# A nanobody against a Micromonospora anti-sigma factor antagonist

A tryptophan set among small helical alanines was the most distinctive residue of this site on the target, an anti-sigma factor antagonist from Micromonospora. Beside the helix ran a β-strand.

Target: MGQHSDRFHVEITVGDQVVDVRAVGEIDIATVGSFRAALWAAPARPLLRLDLSGVRVLSAAAVRTLIAAHLRVRARGGELVLVDPDPVVARVLRAAGLHRVLPVRQSATVATAGVTELVPA

Starting nanobody: QVQLVESGGGLVQAGGSLRLSCAASGSVSNIYSMGWYRQAPGKQRDFLAVIVSEAFTIYADSVKGRFTISRDNAKNTAYLQMNSLKVEDTAVYYCAAKLTEDDESDYWGQGTQVTVSS

Modelled complex:
Amino acid sequence: MGQHSDRFHVEITVGDQVVDVRAVGEIDIATVGSFRAALWAAPARPLLRLDLSGVRVLSAAAVRTLIAAHLRVRARGGELVLVDPDPVVARVLRAAGLHRVLPVRQSATVATAGVTELVPA
Amino acid sequence: QVQLVESGGGLVQAGGSLRLSCAASGSVSNIYSMGWYRQAPGKQRDFLAVIVSEAFTIYADSVKGRFTISRDNAKNTAYLQMNSLKVEDTAVYYCAAKLTEDDESDYWGQGTQVTVSS
């Protein structure tokens, strides 16, 4: 059993053209401040990729933070892309209409019957 | 008004270590984040690291594992410990700070030269 500092953490890697942010855990009213701090502290790059594959809970507060992050990234000349939300999180994003505001992508996968199409990075 | 002053630059052999300091002074009561950048001649200013509070840190891929950022909030000072230095680390190193989360612009220091000889 691992030690938990909280129910949420992020991993951030800054490349020349892309900032990769991997969010893990639950993003709710208690943790959204940490989520926002991570997104705001990241340096500007043409692309900010937010990997949601490790996110189990995405609250309304987190959705509002994503909208604010989208606007901020756009103002700084970049683009925010959401990557690999699980089905539960994807439904939250769709219900909030966020898929109409910013890209939501899936990683390329190998299906049991064949090779699945790519998702632009 | 906030002023940032870098120190600790100089000449060092490849494989060596160097520690940079950035002291903030002026109307400082709280500093949201402090970070380090560098610029080699003819190149863009590259991000290296940023620390928010005393716990949250971000590093560029190129320096992860070799450089460590830290800060002492009581002294309004950030540090960059640079280990396993390479000739390609030669640059002017700049400190940057944001006073609040919503600041769109950084405050910048004047820079300190780091030269790594082979």
């Amino acid at each position: 059993m691992g030690q938990h500092s909280d129910r949420f953490h992020v991993e951030i890697t800054v490349g020349d053209q892309v900032v990769d942010v991997r969010a893990v855990g639950e993003i709710d009213i208690a943790t959204v401040g940490s989520f926002r701090a991570a997104l705001w502290a990241a340096p500007a790059r043409p692309l900010l990729r937010l990997d949601l594959s490790g996110v189990r809970v995405l609250s309304a507060a987190a959705v509002r933070t994503l909208i604010a992050a989208h606007l901020r990234v756009r103002a700084r000349g970049g683009e925010l892309v959401l990557v690999d939300p699980d089905p539960v999180v994807a439904r939250v994003l769709r219900a909030a209409g966020l898929h109409r505001v910013l890209p939501v992508r899936q990683s390329a996968t190998v299906a049991t019957a064949g090779v699945t199409e790519l998702v632009p990075a | 008004q906030v002023q940032l002053v870098e120190s600790g630059g100089g000449l060092v052999q490849a494989g060596g270590s160097l520690r940079l300091s950035c002291a903030a002074s002026g109307s400082v009561s709280n500093i949201y984040s402090m970070g380090w950048y560098r610029q080699a001649p003819g190149k863009q200013r590259d991000f290296l690291a940023v620390i928010v509070s005393e716990a949250f840190t971000i590093y560029a891929d190129s320096v992860k594992g070799r450089f460590t950022i830290s800060r002492d909030n009581a002294k309004n000072t950030a540090y960059l410990q640079m280990n396993s230095l390479k000739v390609e680390d030669t640059a002017v190193y700049y400190c940057a700070a944001k006073l609040t989360e919503d600041d769109e612009s950084d405050y910048w220091g004047q820079g300190t030269q780091v030269t790594v000889s082979s």

All structures and binding effects here are model predictions, and none should be taken as an experimental result. Residues are numbered sequentially along each chain, without an antibody scheme.

Initially, the binder's CDR2 residues F56 and I58 lay against target I12 and A41. Framework F47 and D61 met target V14, while E101 in CDR3 rested on target W40 and formed a salt bridge with R36. Each mutant carried substitutions in the binder and was compared with the template, the top-ranked design at that point.

## CDR2 between strand and helix

The first mutant combined F56Y, Y59F and D102F. F56 had covered target I12, A38 and A41, while Y59 grazed target V14 and D102 grazed W40. It ranked lower and could not be placed reliably on the target. A hydroxyl at 56 may have suited the nonpolar patch poorly, but the substitutions were not separated.

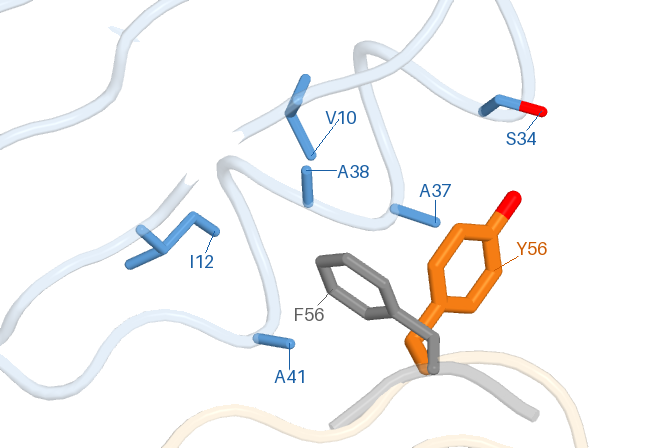
F56Y overlaid on the template's pose near target I12, A38 and A41, with the old side chain gray, the new one orange and target residues blue. Only one of the repeated predictions is pictured each time, with dashes for its possible hydrogen bonds; the text counts only contacts that most of the models share.

F56S and I58K replaced both hydrophobic side chains that lay on target I12 and A41. The pair was predicted to be damaging, and no dependable binding geometry emerged. Serine would cover little of this patch, and lysine would bring a charge onto it.

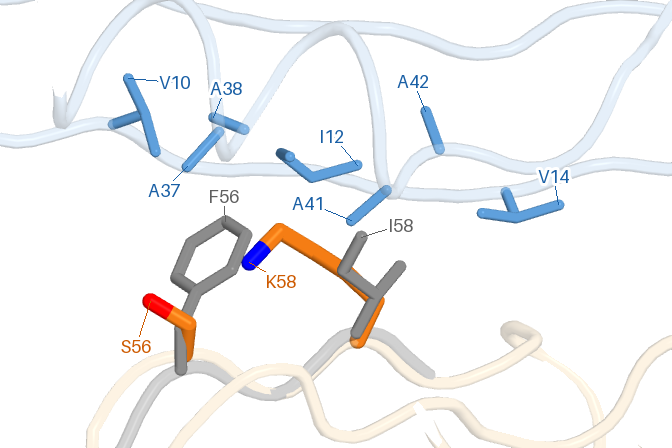
I58K and F56S overlaid on the template's pose near target I12, A38 and A41.

Next, F56V shrank the ring lying on target I12, A38 and A41, and E54D shortened a CDR2 residue with no lasting contact. This mutant ranked higher and became the template. The binder repositioned, with V56 just brushing target A38 and D54 still free. A compact side chain may have let the loop settle more comfortably, although E54D could have contributed.

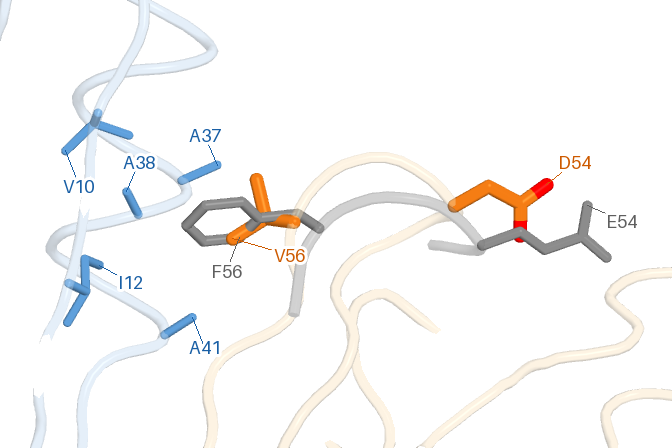
F56V and E54D, with target I12, A37, A38 and A41.

Y32G, I58V and D103N came together. In CDR1, Y32 had skimmed target A37; I58 had touched target I12, A41 and A42; D103 in CDR3 had no regular partner. The mutant ranked worse. In an altered pose, G32 was out of contact, V58 kept only I12, N103 grazed target W40 and R72, and E101 left W40. Reduced nonpolar coverage may have outweighed new hydrogen bonds from binder Y59 and K64 to the target strand.

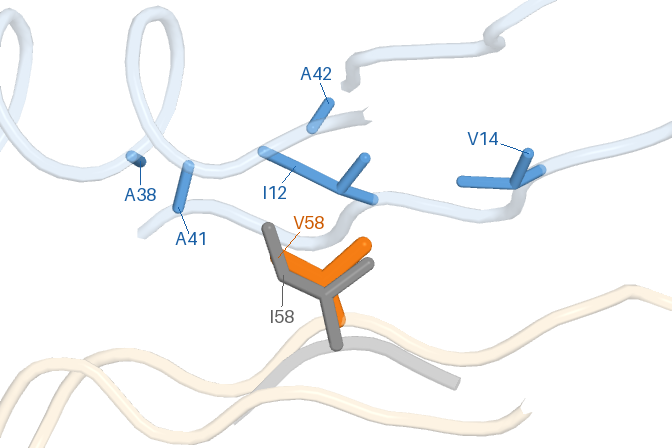
I58V, with target I12, A41 and A42.

V56I and I58F enlarged the residue brushing target A38 and the one spanning I12, A41 and A42. The ranking fell sharply, and the model found no convincing placement. A rigid ring at 58 may have fitted badly between strand and helix, though it was not tested alone.

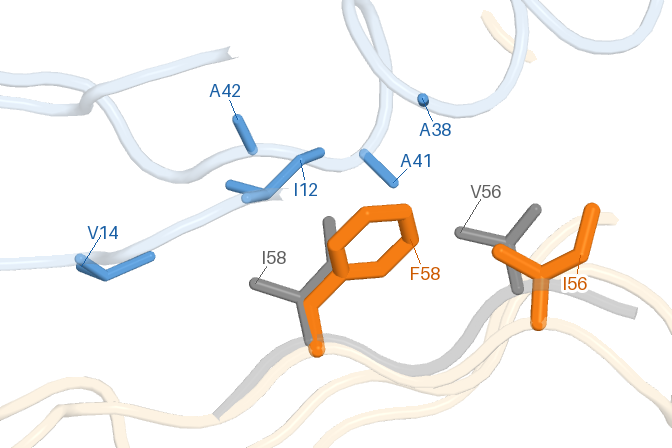
I58F and V56I overlaid on the template's pose near target I12, A38, A41 and A42.

## CDR1 and the CDR2 turn

Y32I alone replaced the tyrosine that skimmed target A37. It was predicted to be tolerated, ranking about level, and the template was retained. I32 made no persistent contact, while binder D103 gained salt bridges with target R72 and R76. The tyrosine's light touch appeared dispensable, and the added charge pairs brought no evident net benefit.

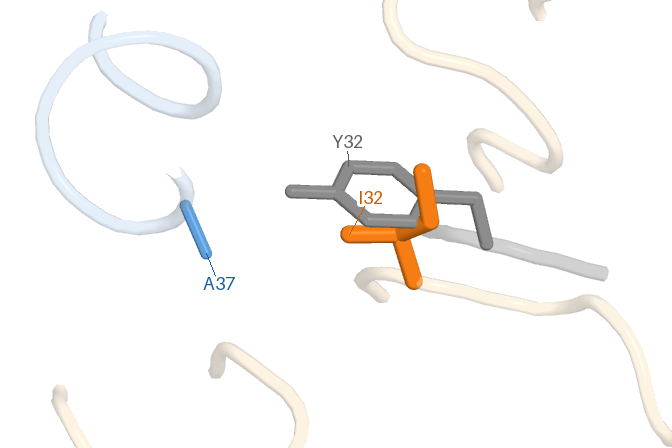
Y32I, with target A37.

A55N, also alone, changed a CDR2 residue that had no stable contact. The substitution was predicted to be advantageous and was carried forward. N55 itself stayed clear of the target, but V56 sat more firmly on target A38, Y59 formed a backbone hydrogen bond with target V14, and K64 hydrogen-bonded to target T13. Asparagine readily adopts turn conformations, so it may have helped indirectly by shaping the loop.

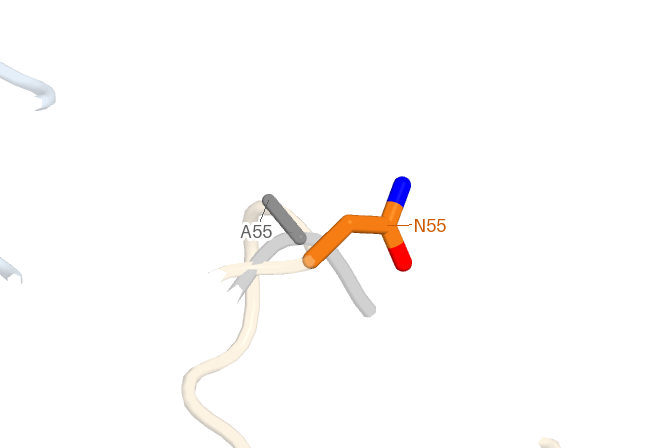
A55N, with no target residue near enough to draw.

## The helix face and CDR3

V56F restored the ring where valine had touched target A37 and A38, and D102S removed an acid that grazed target W40. This mutant ranked far lower. F56 reached target I12 and A38 and S102 was out of contact, but the binder moved and lost the Y59 and K64 hydrogen bonds. The ring plausibly displaced CDR2 from the strand.

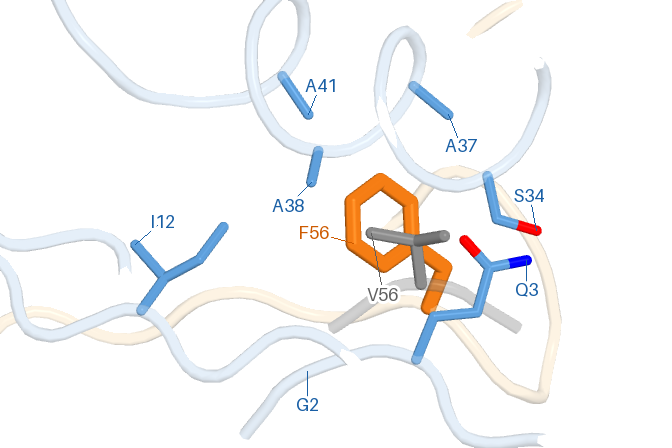
V56F, with target I12, A37, A38 and A41.

Y32L replaced a residue lightly touching target A37 and W40, while I58W replaced the isoleucine on I12, A41 and A42. Together they were predicted to be severely damaging, with no trustworthy pose. Since position 32 had accepted isoleucine, the bulky tryptophan was the likelier cause.

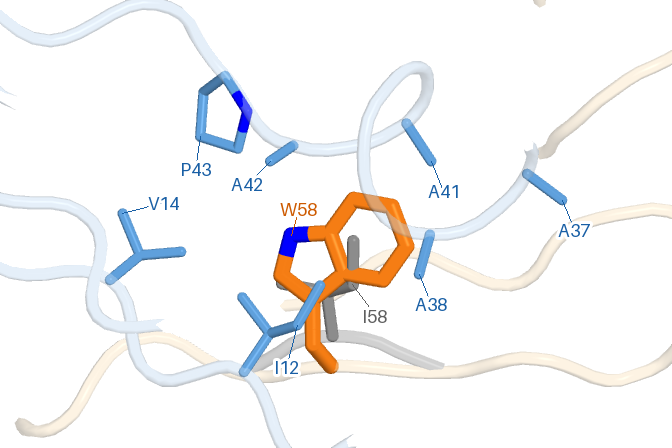
I58W overlaid on the template's pose near target I12, V14, A41 and A42.

Another mutant joined I58W with E101I and D102L. Besides I58's contacts with target I12, A41 and A42, this involved E101's salt bridge to R36 and both acids' contact with W40. It ranked much worse, and its placement was uncertain. Crowding at 58 and removal of the charge pair were both plausible explanations.

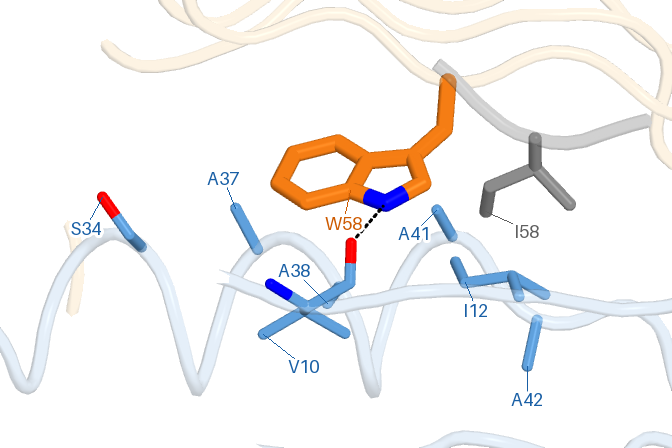
I58W, with target I12, A38, A41 and A42.

V56I added a carbon to the valine on target A37 and A38, and E104K reversed a CDR3 charge that had no steady partner. The result ranked better and became the template. I56 touched A38 and K104 remained free, so contacts did not explain the gain. Isoleucine could evidently be accommodated at 56, which pointed to I58F in the earlier pairing.

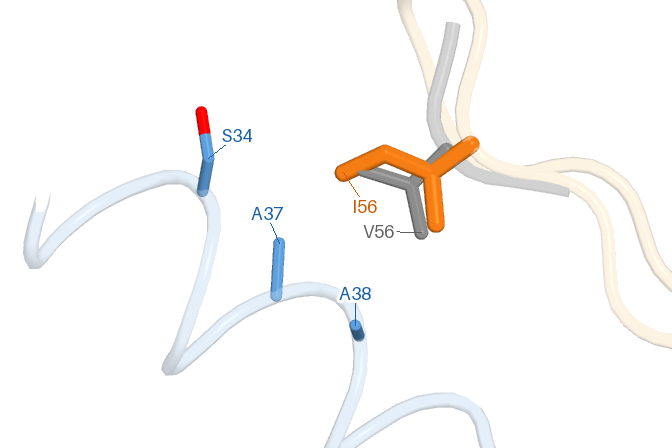
V56I, with target S34, A37 and A38.

## CDR2 along the target strand

N30S, V52I and I56V followed. N30 in CDR1 had been away from the interface, V52 had grazed target A41, and I56 had rested on A38. This mutant ranked far higher, and all three substitutions were kept. S30 stayed free and I52 still grazed A41, but the binder took a new position in which V56 touched target V10 as well as A38. N55 now lay against target H9 and hydrogen-bonded to the backbone of F8 and V10, while binder F47 and V50 gave up contacts. Closer pairing with the strand probably drove the gain, though no single substitution could be credited.

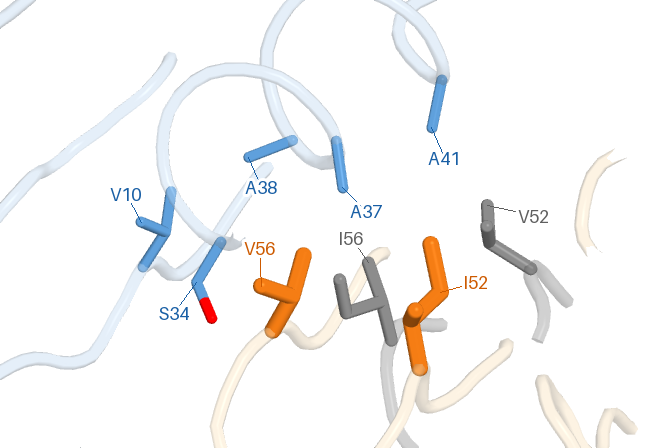
I56V and V52I, with target V10, A38 and A41.

N55V, V56L and Y59K changed that stretch. N55 had engaged target F8, H9, V10 and S34; V56 had touched V10 and A38; Y59 had lain on E11, with backbone bonds to I12 and V14. The combination was predicted to be strongly damaging. V55 kept the backbone bond to V10 but lost the hydrogen bonds to F8 and S34, and E101 lost its salt bridge with target R36. L56 added contact with I12 and K59 formed a salt bridge with E11, but these gains apparently could not compensate.

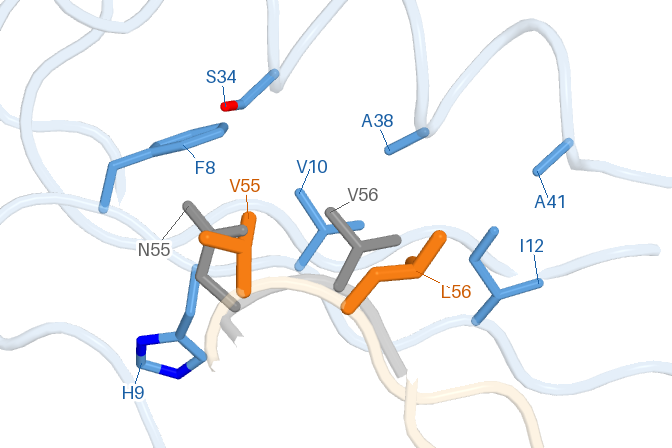
N55V and V56L, with target F8, H9, V10, S34 and A38.

S53G in CDR2 came with S105E and D106P in CDR3, all at positions without sustained target contact. The mutant ranked higher and replaced the template. None of the new residues engaged the target either. Glycine may have eased the turn, or proline stiffened CDR3, but the contacts offered no explanation.

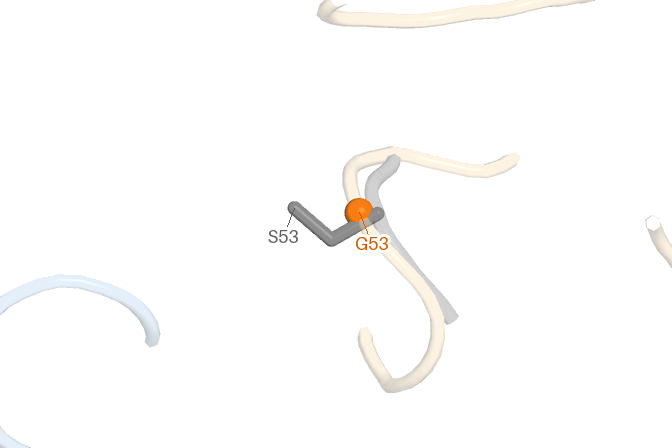
S53G, with no target residue near enough to draw.

## The loops around R36 and the strand

Y32I was paired with E101D, changing the tyrosine grazing target A37 and the glutamate paired with R36. The pair ranked lower. Neither new residue held a contact, although binder T57 and K64 gained some along the strand. Y32I had been neutral on an earlier template, so the likely cause was that aspartate was too short to reach R36.

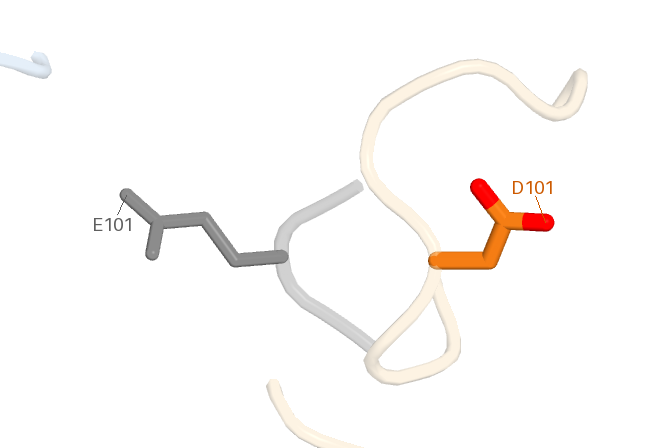
E101D, with the template overlaid on the mutant's pose and no target residue near enough to draw.

V28I, I52V and T57R were introduced together. V28 in CDR1 had no regular contact, I52 brushed target A37 and A41, and T57 made backbone hydrogen bonds with V10 and I12. The set was predicted to be tolerated, with essentially unchanged rank, and was not adopted. I28 stayed free, V52 brushed A37, and D54 left target Q3. R57 kept the backbone bonds, consistent with an interaction that depended little on the side chain.

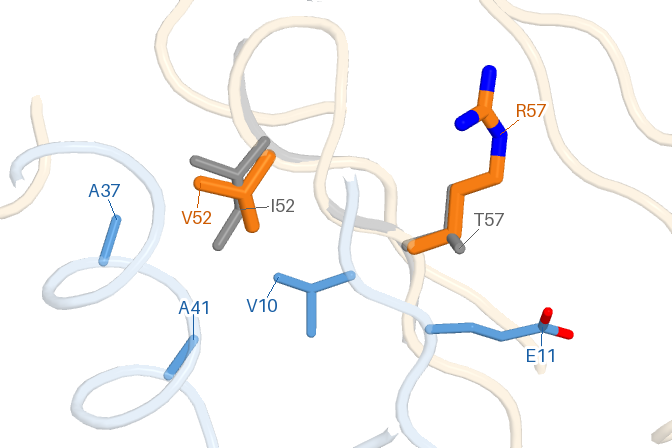
T57R and I52V, with target V10, E11, A37 and A41.

I52V, N55A and V56F restored three starting residues. I52 had skimmed target A37 and A41, N55 had engaged S5, F8, H9, V10 and S34, and V56 had touched V10, S34 and A38. This mutant ranked far worse. A55 lost contact, and although F56 touched target Q3, V10, I12 and A38, the binder shifted and T57's backbone bonds disappeared. With I52V tolerated in the previous mutant, losing the amide and adding the ring probably disrupted strand pairing.

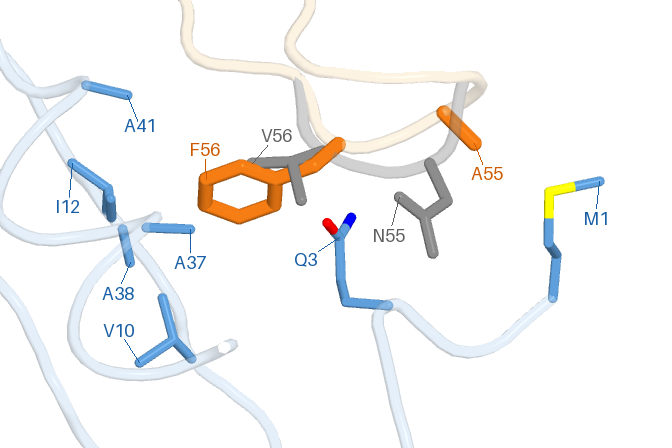
V56F and N55A, with the template overlaid on the mutant's pose near target Q3, V10, I12 and A38.

## What the target asks of a binder

The best design carried N30S, V52I, S53G, E54D, A55N, F56V, E104K, S105E and D106P. It ranked far above the start, with a confidently predicted interface.

Final nanobody: QVQLVESGGGLVQAGGSLRLSCAASGSVSSIYSMGWYRQAPGKQRDFLAVIIGDNVTIYADSVKGRFTISRDNAKNTAYLQMNSLKVEDTAVYYCAAKLTEDDKEPYWGQGTQVTVSS

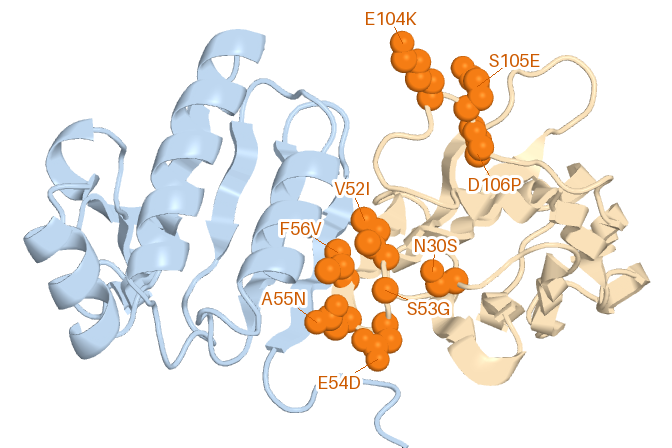
The final complex, with the target pale blue, the binder pale orange and side chains that differ from the start as orange spheres.

The predictions favored a binder that paired with the target's strand, using backbone hydrogen bonds from positions 55, 57, 59 and 61 to target V10, I12 and V14. They favored asparagine at 55, which also bonded to target F8 and S34, a compact β-branched residue at 56 against V10 and A38, and isoleucine at 58 on I12. Binder D54 met target Q3 and H4, K64 engaged E11 and T13, and position 101 appeared to need glutamate's length to reach R36. Positions 32 and 57 accepted other side chains.

The predictions disfavored aromatic rings at 56 and 58, polar replacement of that pair, and loss of N55 or E101, although these changes were all tested in combinations. Extra nonpolar contacts or salt bridges did not reliably improve predicted binding, especially when hydrogen bonds to the strand were lost.